# Side-chain replacements in a minibinder against a DUF4440 protein

The target is a DUF4440 domain-containing protein from Actinomycetes: MSPEAQILAGLDDMYDAFLAGDRARFDIHLDAAVTTWESGLPGLLDRARLDAMRDARSPGRPGGISRLQVDPQQVDVWGEHAVARYLLTVHPEQGEQERARVTDVLRRDGAGWRIVHHHAETRPGAWGEA

The starting design is a 64-residue minibinder: DEELQKVLDKSKDFKRIYDFLAKEFGKKEARKTILKMNKKAEKNGGVARNGAPNPTAFPFFWPQ

This is the structural model for those sequences.
């Protein structure tokens, strides 16, 4: 399996783990020092801040989402480092879907790939308006 | 601040997220962020009441 295919399969597993509420399975895909920049948050979260925010939320599987859809745009691999650029579509059980542009920076770690940085931005308004 | 307090009173998760954001980024940024998140969650069926805002930007894609 190519590195690109391994990365995309890992993303699919990670988002399936999210829907299942399985933090341990989700976290297999994260570097111990991952940083995230989430749409709507004022600044970068390091791993400690990300974990503090995750710990603040109620336990269990997230409600109201029926599907998380990854549409790859480009995956670049340079040896043991990679960048995955994709669209993430959130399909709610009720209401309108939401789409984010996501850039994940990854590093190979043994048998798999771990995200070292995740940047997600929802678009303002409809596609093509901004 | 009645608008913010209504949101915090109805959602334990929003209250916890607000407290985190206020500590890390200040009350002004925390208020703006929480009200924006709530507005989006209400558009998607109001699951914000159980603390899991319905389809919004991260951090709500990271499981607990």
């Amino acid at each position: 399996m190519s590195p690109e295919a391994q990365i995309l399969a890992g993303l699919d597993d990670m988002y399936d783990a999210f829907l299942a509420g399985d933090r341990a399975r989700f976290d297999i895909h994260l570097d111990a020092a991952v940083t995230t920049w989430e749409s709507g948050l004022p600044g970068l979260l390091d791993r400690a801040r990300l974990d503090a925010m995750r710990d603040a939320r109620s336990p269990g599987r997230p409600g109201g989402i029926s599907r998380l859809q990854v549409d790859p745009q480009q995956v670049d691999v340079w040896g043991e480092h990679a960048v995955a650029r994709y669209l993430l579509t959130v399909h709610p059980e009720q209401g309108e879907q939401e789409r984010a542009r996501v850039t994940d920076v990854l590093r190979r770690d043994g048998a798999g790939w771990r995200i070292v940085h995740h940047h997600a931005e929802t678009r303002p308004g409809a596609w093509g308006e901004a | 601040d009645e608008e913010l307090q209504k949101v915090l009173d109805k959602s334990k998760d929003f209250k916890r997220i607000y407290d985190f954001l206020a500590k890390e980024f200040g009350k002004k940024e925390a208020r703006k962020t929480i009200l924006k998140m709530n507005k989006k969650a209400e558009k998607n069926g109001g699951v914000a009441r159980n603390g899991a805002p319905n389809p919004t930007a991260f951090p709500f894609f990271w499981p607990q």

The binder's second helix lies across target Leu41, Pro42, Leu45, Arg49 and Met53 and reaches the loop at Arg57 and Ser58. Its C-terminal tail meets a largely hydrophobic pocket lined by target Phe18, Phe26, Leu30 and His118, with Glu38 as a polar partner.

Every structure and change in binding described here is predicted, not measured. Each step modifies the current lead, the best design so far, and is compared with it.

Step 1. Ile17Ala with Glu24Tyr is evaluated for its effect on binding, and the prediction is unfavorable. In the current lead, binder Ile17 rests on target Met53 and Arg57, and binder Glu24 forms a salt bridge with target Arg49. The variant cannot be placed reliably. Lost hydrophobic bulk, lost charge or both may be responsible.

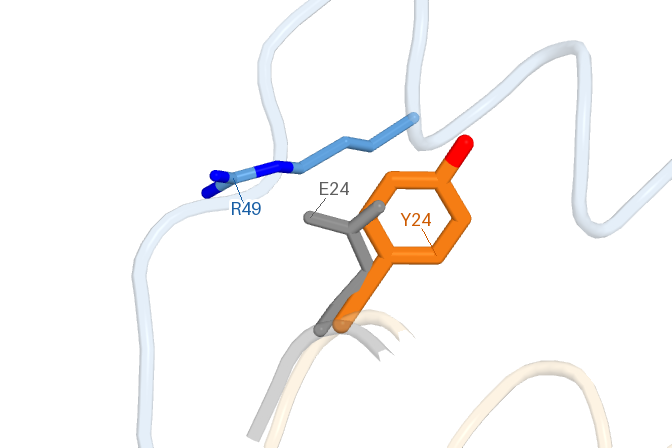
Glu24Tyr beside target Arg49, with the old side chain in gray, the new one in orange and the target in blue. Throughout, dashed lines are the polar contacts of just the one model drawn; the text follows the consensus of the predictions, so the two can differ.

Step 2. Binding is modelled for Ile17Val with Pro63Ser, which neither helps nor hurts. Binder Val17 keeps target Met53 but no longer reaches Arg57. Binder Ser63 gives up proline's packing around target Phe18 and Phe26, and its backbone hydrogen bond moves from target Arg54 to Arg57. As the pose shifts, binder Pro59 takes over target Phe18 and Leu88 from binder Phe61, which may offset the losses. Neither replacement is kept.

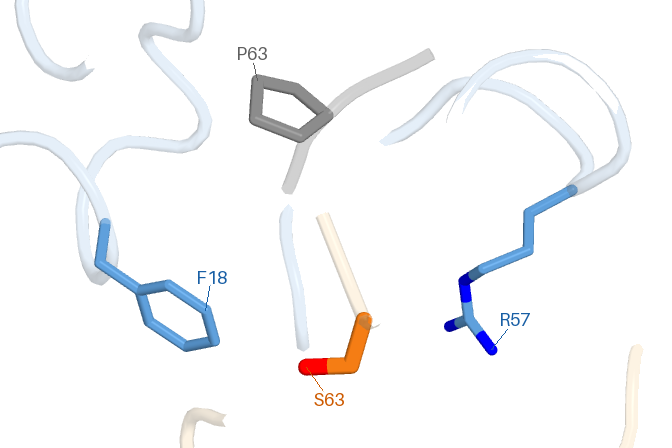
Pro63Ser near target Phe18 and Arg57, with the old binder superimposed on the new pose.

Step 3. Under Pro63Tyr, predicted affinity hardly moves, so the current lead stays. The tyrosine retains target Phe18, and its backbone also switches to target Arg57. Binder Phe61 moves over to target Phe26 and Leu30, suggesting that the tail has several comparable ways to sit.

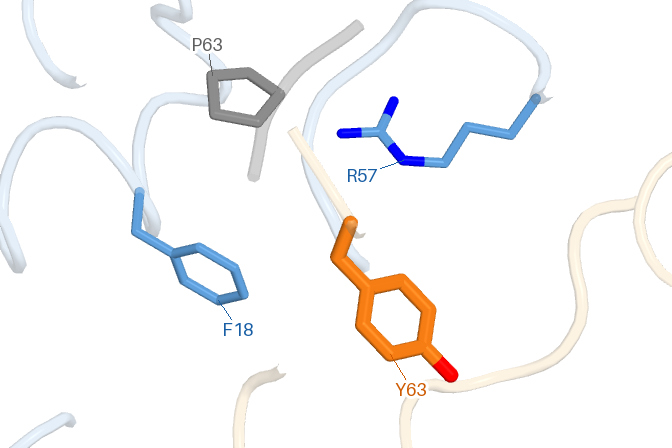
Pro63Tyr near target Phe18 and Arg57, with the old binder superimposed on the new pose.

Step 4. Phe25Ile with Phe61Met appears to impair modelled binding. Binder Phe25 normally covers target Pro42, Gly43 and Leu45, while binder Phe61 meets target Phe18, Leu88 and Val90. No dependable pose emerges for the variant. Both new side chains are hydrophobic, so shape probably matters at one or both positions.

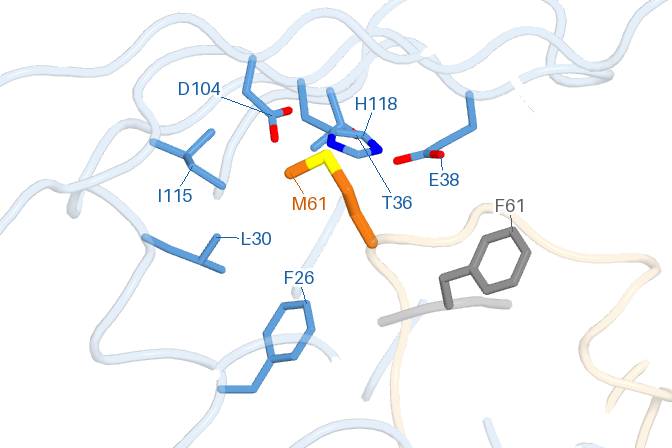
Phe61Met overlaid on the earlier pose, among target residues including Phe26, Leu30 and His118.

Step 5. Phe25His is evaluated alone, and the predicted effect on binding is unfavorable. Histidine keeps a flat ring but is smaller and more polar, which plausibly suits the nonpolar surface of target Pro42 and Leu45 less well. Its own contacts are uncertain because the binder has no clear placement.

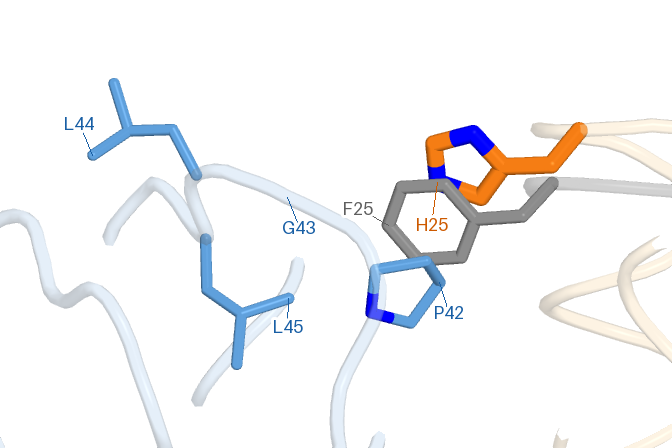
Phe25His beside target Pro42, Gly43, Leu44 and Leu45.

Step 6. Binding is computed for Glu24Trp, which hurts it. The glutamate both lies against target Arg49 and pairs with its charge. Tryptophan could in principle stack on an arginine, but no trustworthy pose results. Together with step 1, this suggests that an aromatic ring is a poor substitute for the salt bridge.

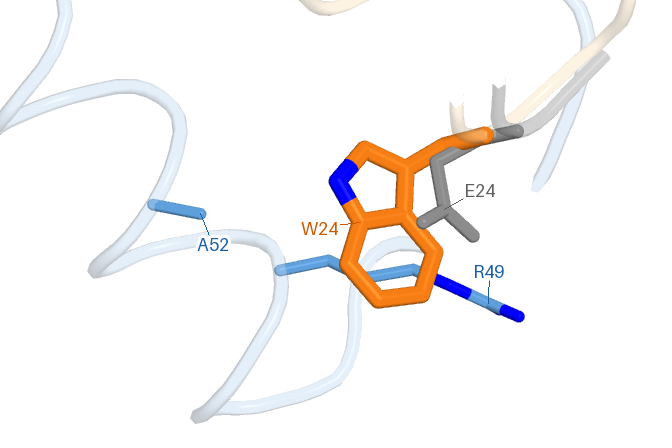
Glu24Trp beside target Arg49 and Ala52.

Step 7. Under Glu29His and Lys40Ala, expected affinity moves downward. Both sit in the binder's third helix, where Glu29 touches target Pro42 and binder Lys40 pairs with target Glu98. Alanine cannot make that salt bridge, but with two changes and an unresolved pose, neither can be singled out.

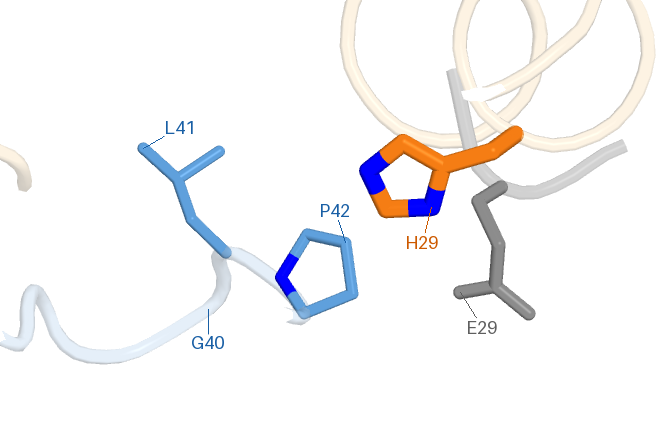
Glu29His beside target Gly40, Leu41 and Pro42.

Step 8. Leu21Tyr with Phe60Gln is predicted to impair binding. Binder Leu21, in the second helix, leans on target Leu41, while binder Phe60 in the tail only grazes target Arg57. A larger, more polar tyrosine may fit poorly against leucine, though the variant's placement is too uncertain to tell.

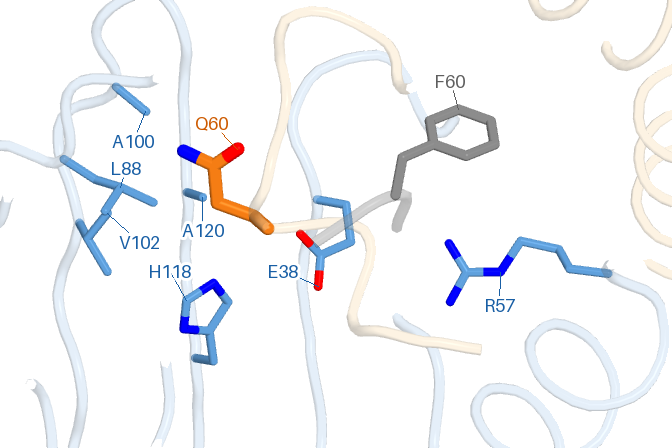
Phe60Gln overlaid on the earlier pose, among target residues including Glu38, Arg57 and His118.

Step 9. Pro59Phe, Phe61Ile and Trp62Lys are evaluated together, and the binding prediction is unfavorable. Binder Pro59 touches target Leu41, and binder Phe61 the patch around target Phe18. Binder Trp62 nestles among target Phe26, Leu30, Thr36 and His118 and hydrogen-bonds to Glu38. Putting a charge in such hydrophobic surroundings is a likely cost, but there is no reliable pose, and the other replacements may contribute.

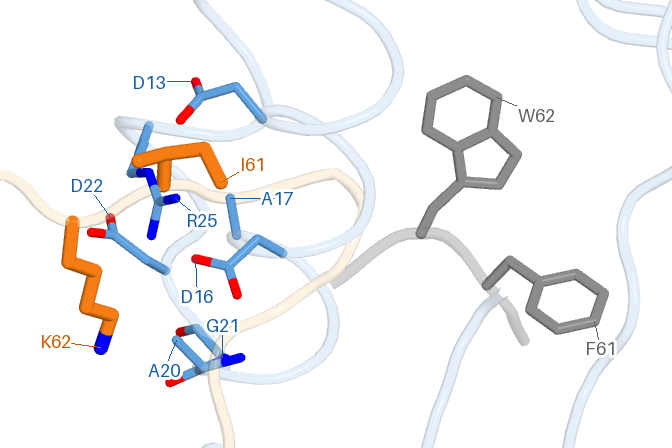
Trp62Lys and Phe61Ile overlaid on the earlier pose, near target residues including Asp13, Asp16 and Asp22.

Step 10. Binding is modelled for Phe25Gln, Ala57Thr and Phe60Met, which together hurt it severely and leave the pose undetermined. Binder Ala57 and Phe60 have little contact to lose, whereas binder Phe25 covers the patch at target Pro42. A polar replacement there fits the lesson of step 5, without necessarily explaining the whole drop.

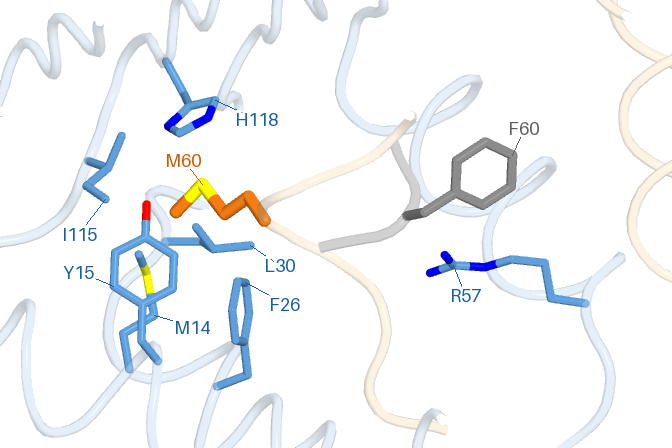
Phe60Met overlaid on the earlier pose, among target residues including Met14, Tyr15 and Phe26.

Step 11. Under Gln64Ser, predicted affinity stays about level. The binder's last residue keeps hydrogen bonds to target Arg23 and Ser58 and still touches Arg57, but no longer packs against target Ser58 or Pro59. Glutamine's extra reach seems dispensable. The starting design remains the current lead.

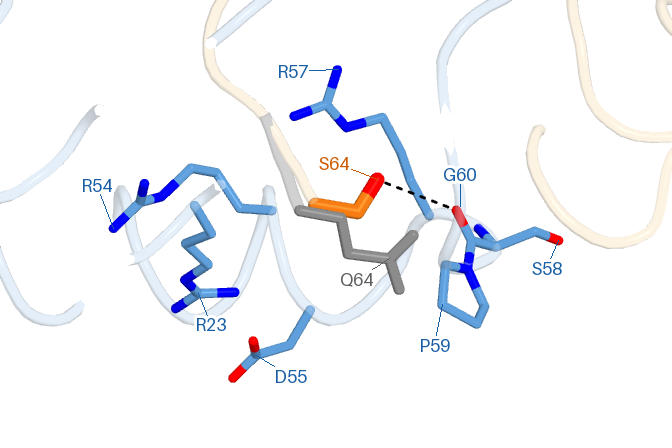
Gln64Ser among target residues including Arg23, Arg57, Ser58 and Pro59.

Step 12. Val47Ile appears to improve modelled binding, and the variant becomes the current lead. This binder loop position makes no lasting target contact before or after. Elsewhere, binder Arg16 gains a hydrogen bond to target Ser58. The effect may be indirect, as local contacts do not explain it.

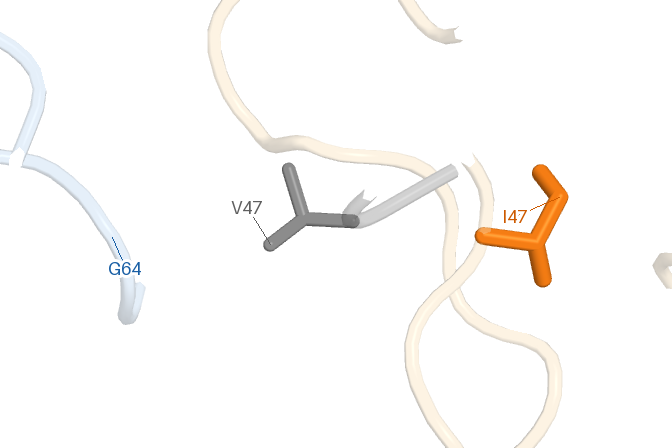
Val47Ile shown with target Gly64.

Step 13. Asp13Tyr with Pro55Tyr is evaluated, and the binding prediction is neutral. Binder Tyr13 still lies against target Arg57 and Ser58 but loses aspartate's hydrogen bonds. Binder Tyr55 keeps target Ile65 and trades proline's other loop packing for a backbone hydrogen bond with target Gly63. Gains and losses seem to balance in the shifted pose, and the pair is set aside.

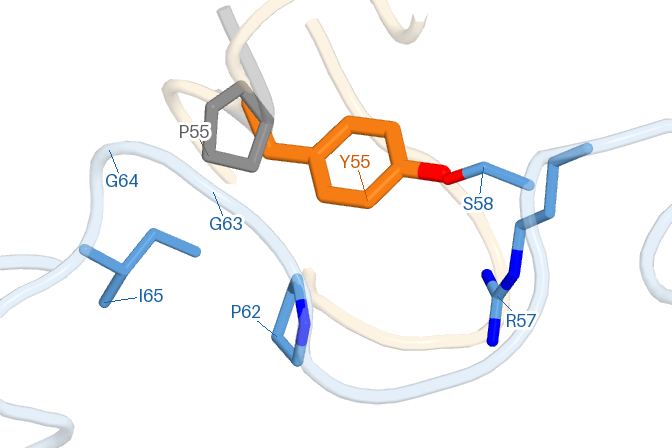
Pro55Tyr near target residues including Pro62, Gly63, Gly64 and Ile65.

Step 14. Binding is computed for Met37Gln, Asn44Gln and Asn54His, which together hurt it. Binder position 44 swaps a hydrogen bond to the backbone of target Glu96 for one to Glu98, while the other two positions contribute little contact. Binder Trp62 loses target Arg54, and binder Gln64 loses its bond to target Arg23. These losses in the tail may outweigh the new contacts.

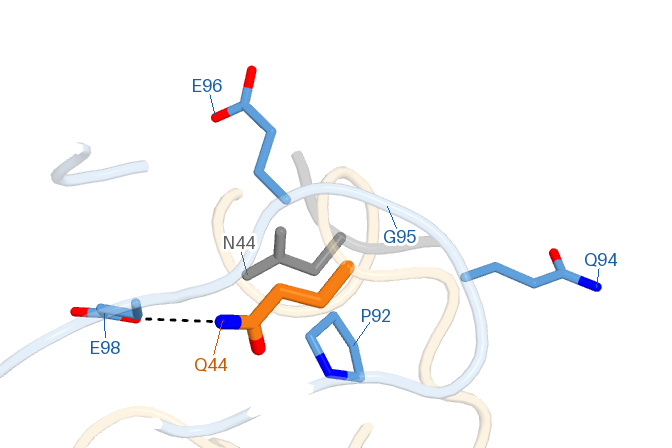
Asn44Gln near target residues including Glu96 and Glu98.

Step 15. Under Asp13Gln, expected affinity moves downward. Glutamine preserves the hydrogen bonds to target Ser58, but the pose shifts. Binder Arg16 loses its bond to that serine, and binder Trp62 its backbone bond to target Arg57. Since uncharged tyrosine is tolerated here in step 13, albeit with a second change, the rearrangement seems a likelier cause than lost charge alone.

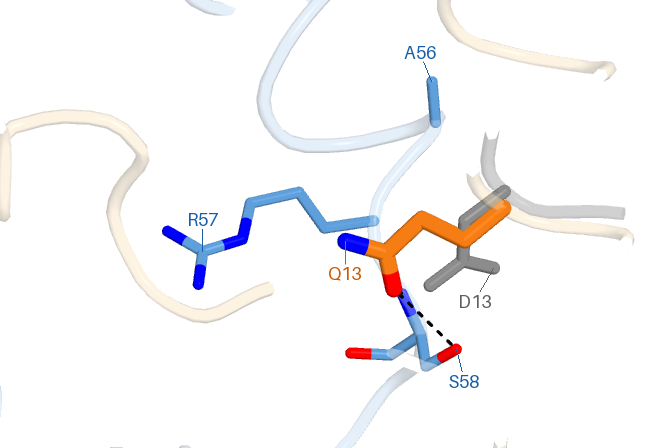
Asp13Gln beside target Ala56, Arg57 and Ser58.

Step 16. Phe61Val with Pro63Val is predicted to improve binding greatly, and both are carried forward. In the Ile47 design, binder Phe61 only brushes target Phe26, whereas valine there rests on target Met53 and bonds through its backbone to Arg57. Binder Val63 keeps target Phe18 and Phe26, adds Arg23, and moves its backbone bond from target Arg54 to Arg57. The pose shifts, bringing binder Leu21 and Thr33 onto target Pro42. Compact, branched side chains may seat the tail better, though neither valine is tested alone.

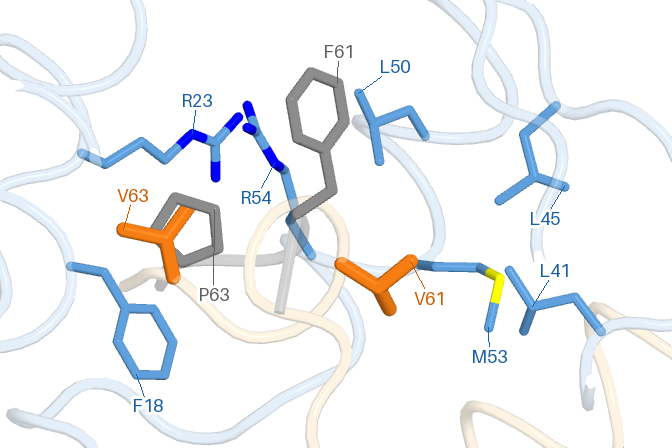
Pro63Val and Phe61Val among target residues including Phe18, Arg23 and Met53.

Step 17. Pro53Leu, Phe60Ser and Gln64Tyr are evaluated together, and the binding prediction is favorable, so all three are kept. Binder Phe60, by now lodged among target Met14, Phe26, Leu30 and His118, gives way to a serine that hydrogen-bonds to target Glu38. In the shifted pose, binder Trp62 occupies that pocket. Binder Tyr64 keeps target Arg57 and trades glutamine's contacts with target Ser58 and Gly60 for packing against Phe18 and Pro62. Binder position 53 makes no stable contact either way. The tail may fit better as a whole, but the credit cannot be divided.

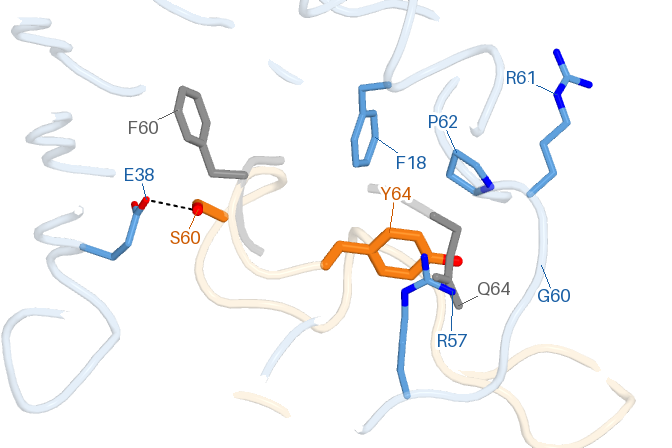
Gln64Tyr and Phe60Ser near target residues including Phe18, Glu38 and Pro62, with the old binder superimposed on the new pose.

The best design overall carries Val47Ile, Pro53Leu, Phe60Ser, Phe61Val, Pro63Val and Gln64Tyr. It is predicted to bind far better than the start, and its interface is modelled with confidence.

Its sequence is: DEELQKVLDKSKDFKRIYDFLAKEFGKKEARKTILKMNKKAEKNGGIARNGALNPTAFPSVWVY

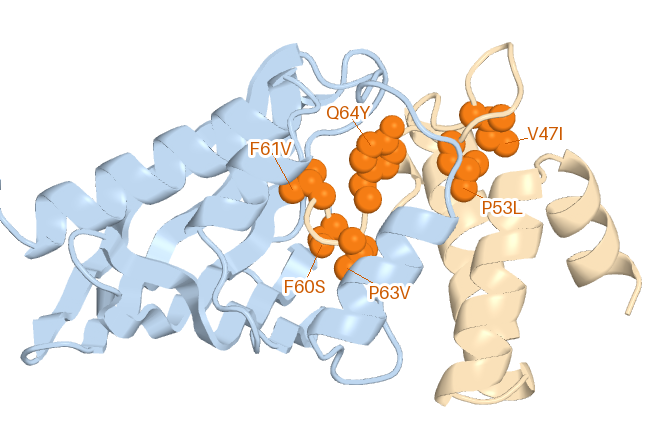
The final complex, with the target in pale blue, the binder in pale orange and the replaced side chains as orange spheres.

On the binder's helices, the predictions favor keeping Phe25 on target Pro42 and Leu45, an acidic residue at binder position 24 opposite target Arg49, and binder Asp13 beside target Ser58. Binder Arg16, Phe20 and Lys40 also contribute hydrogen bonds, packing and a salt bridge respectively, though none is tested alone.

In the binder's tail, they favor a combination: tryptophan at 62 in the hydrophobic pocket, a small polar residue at 60 for target Glu38, compact valines at 61 and 63, and an aromatic ring at 64. In the final pose, binder Val61 meets target Tyr15 and Phe18, and binder Val63 meets target Glu38 and Met53, so tail contacts need rechecking after every change. Isoleucine is also preferred to valine at binder position 47, away from direct contact. The predictions argue against polar residues at binder position 25, bulky aromatics at 24, glutamine at 13 and, less certainly, lysine at 62.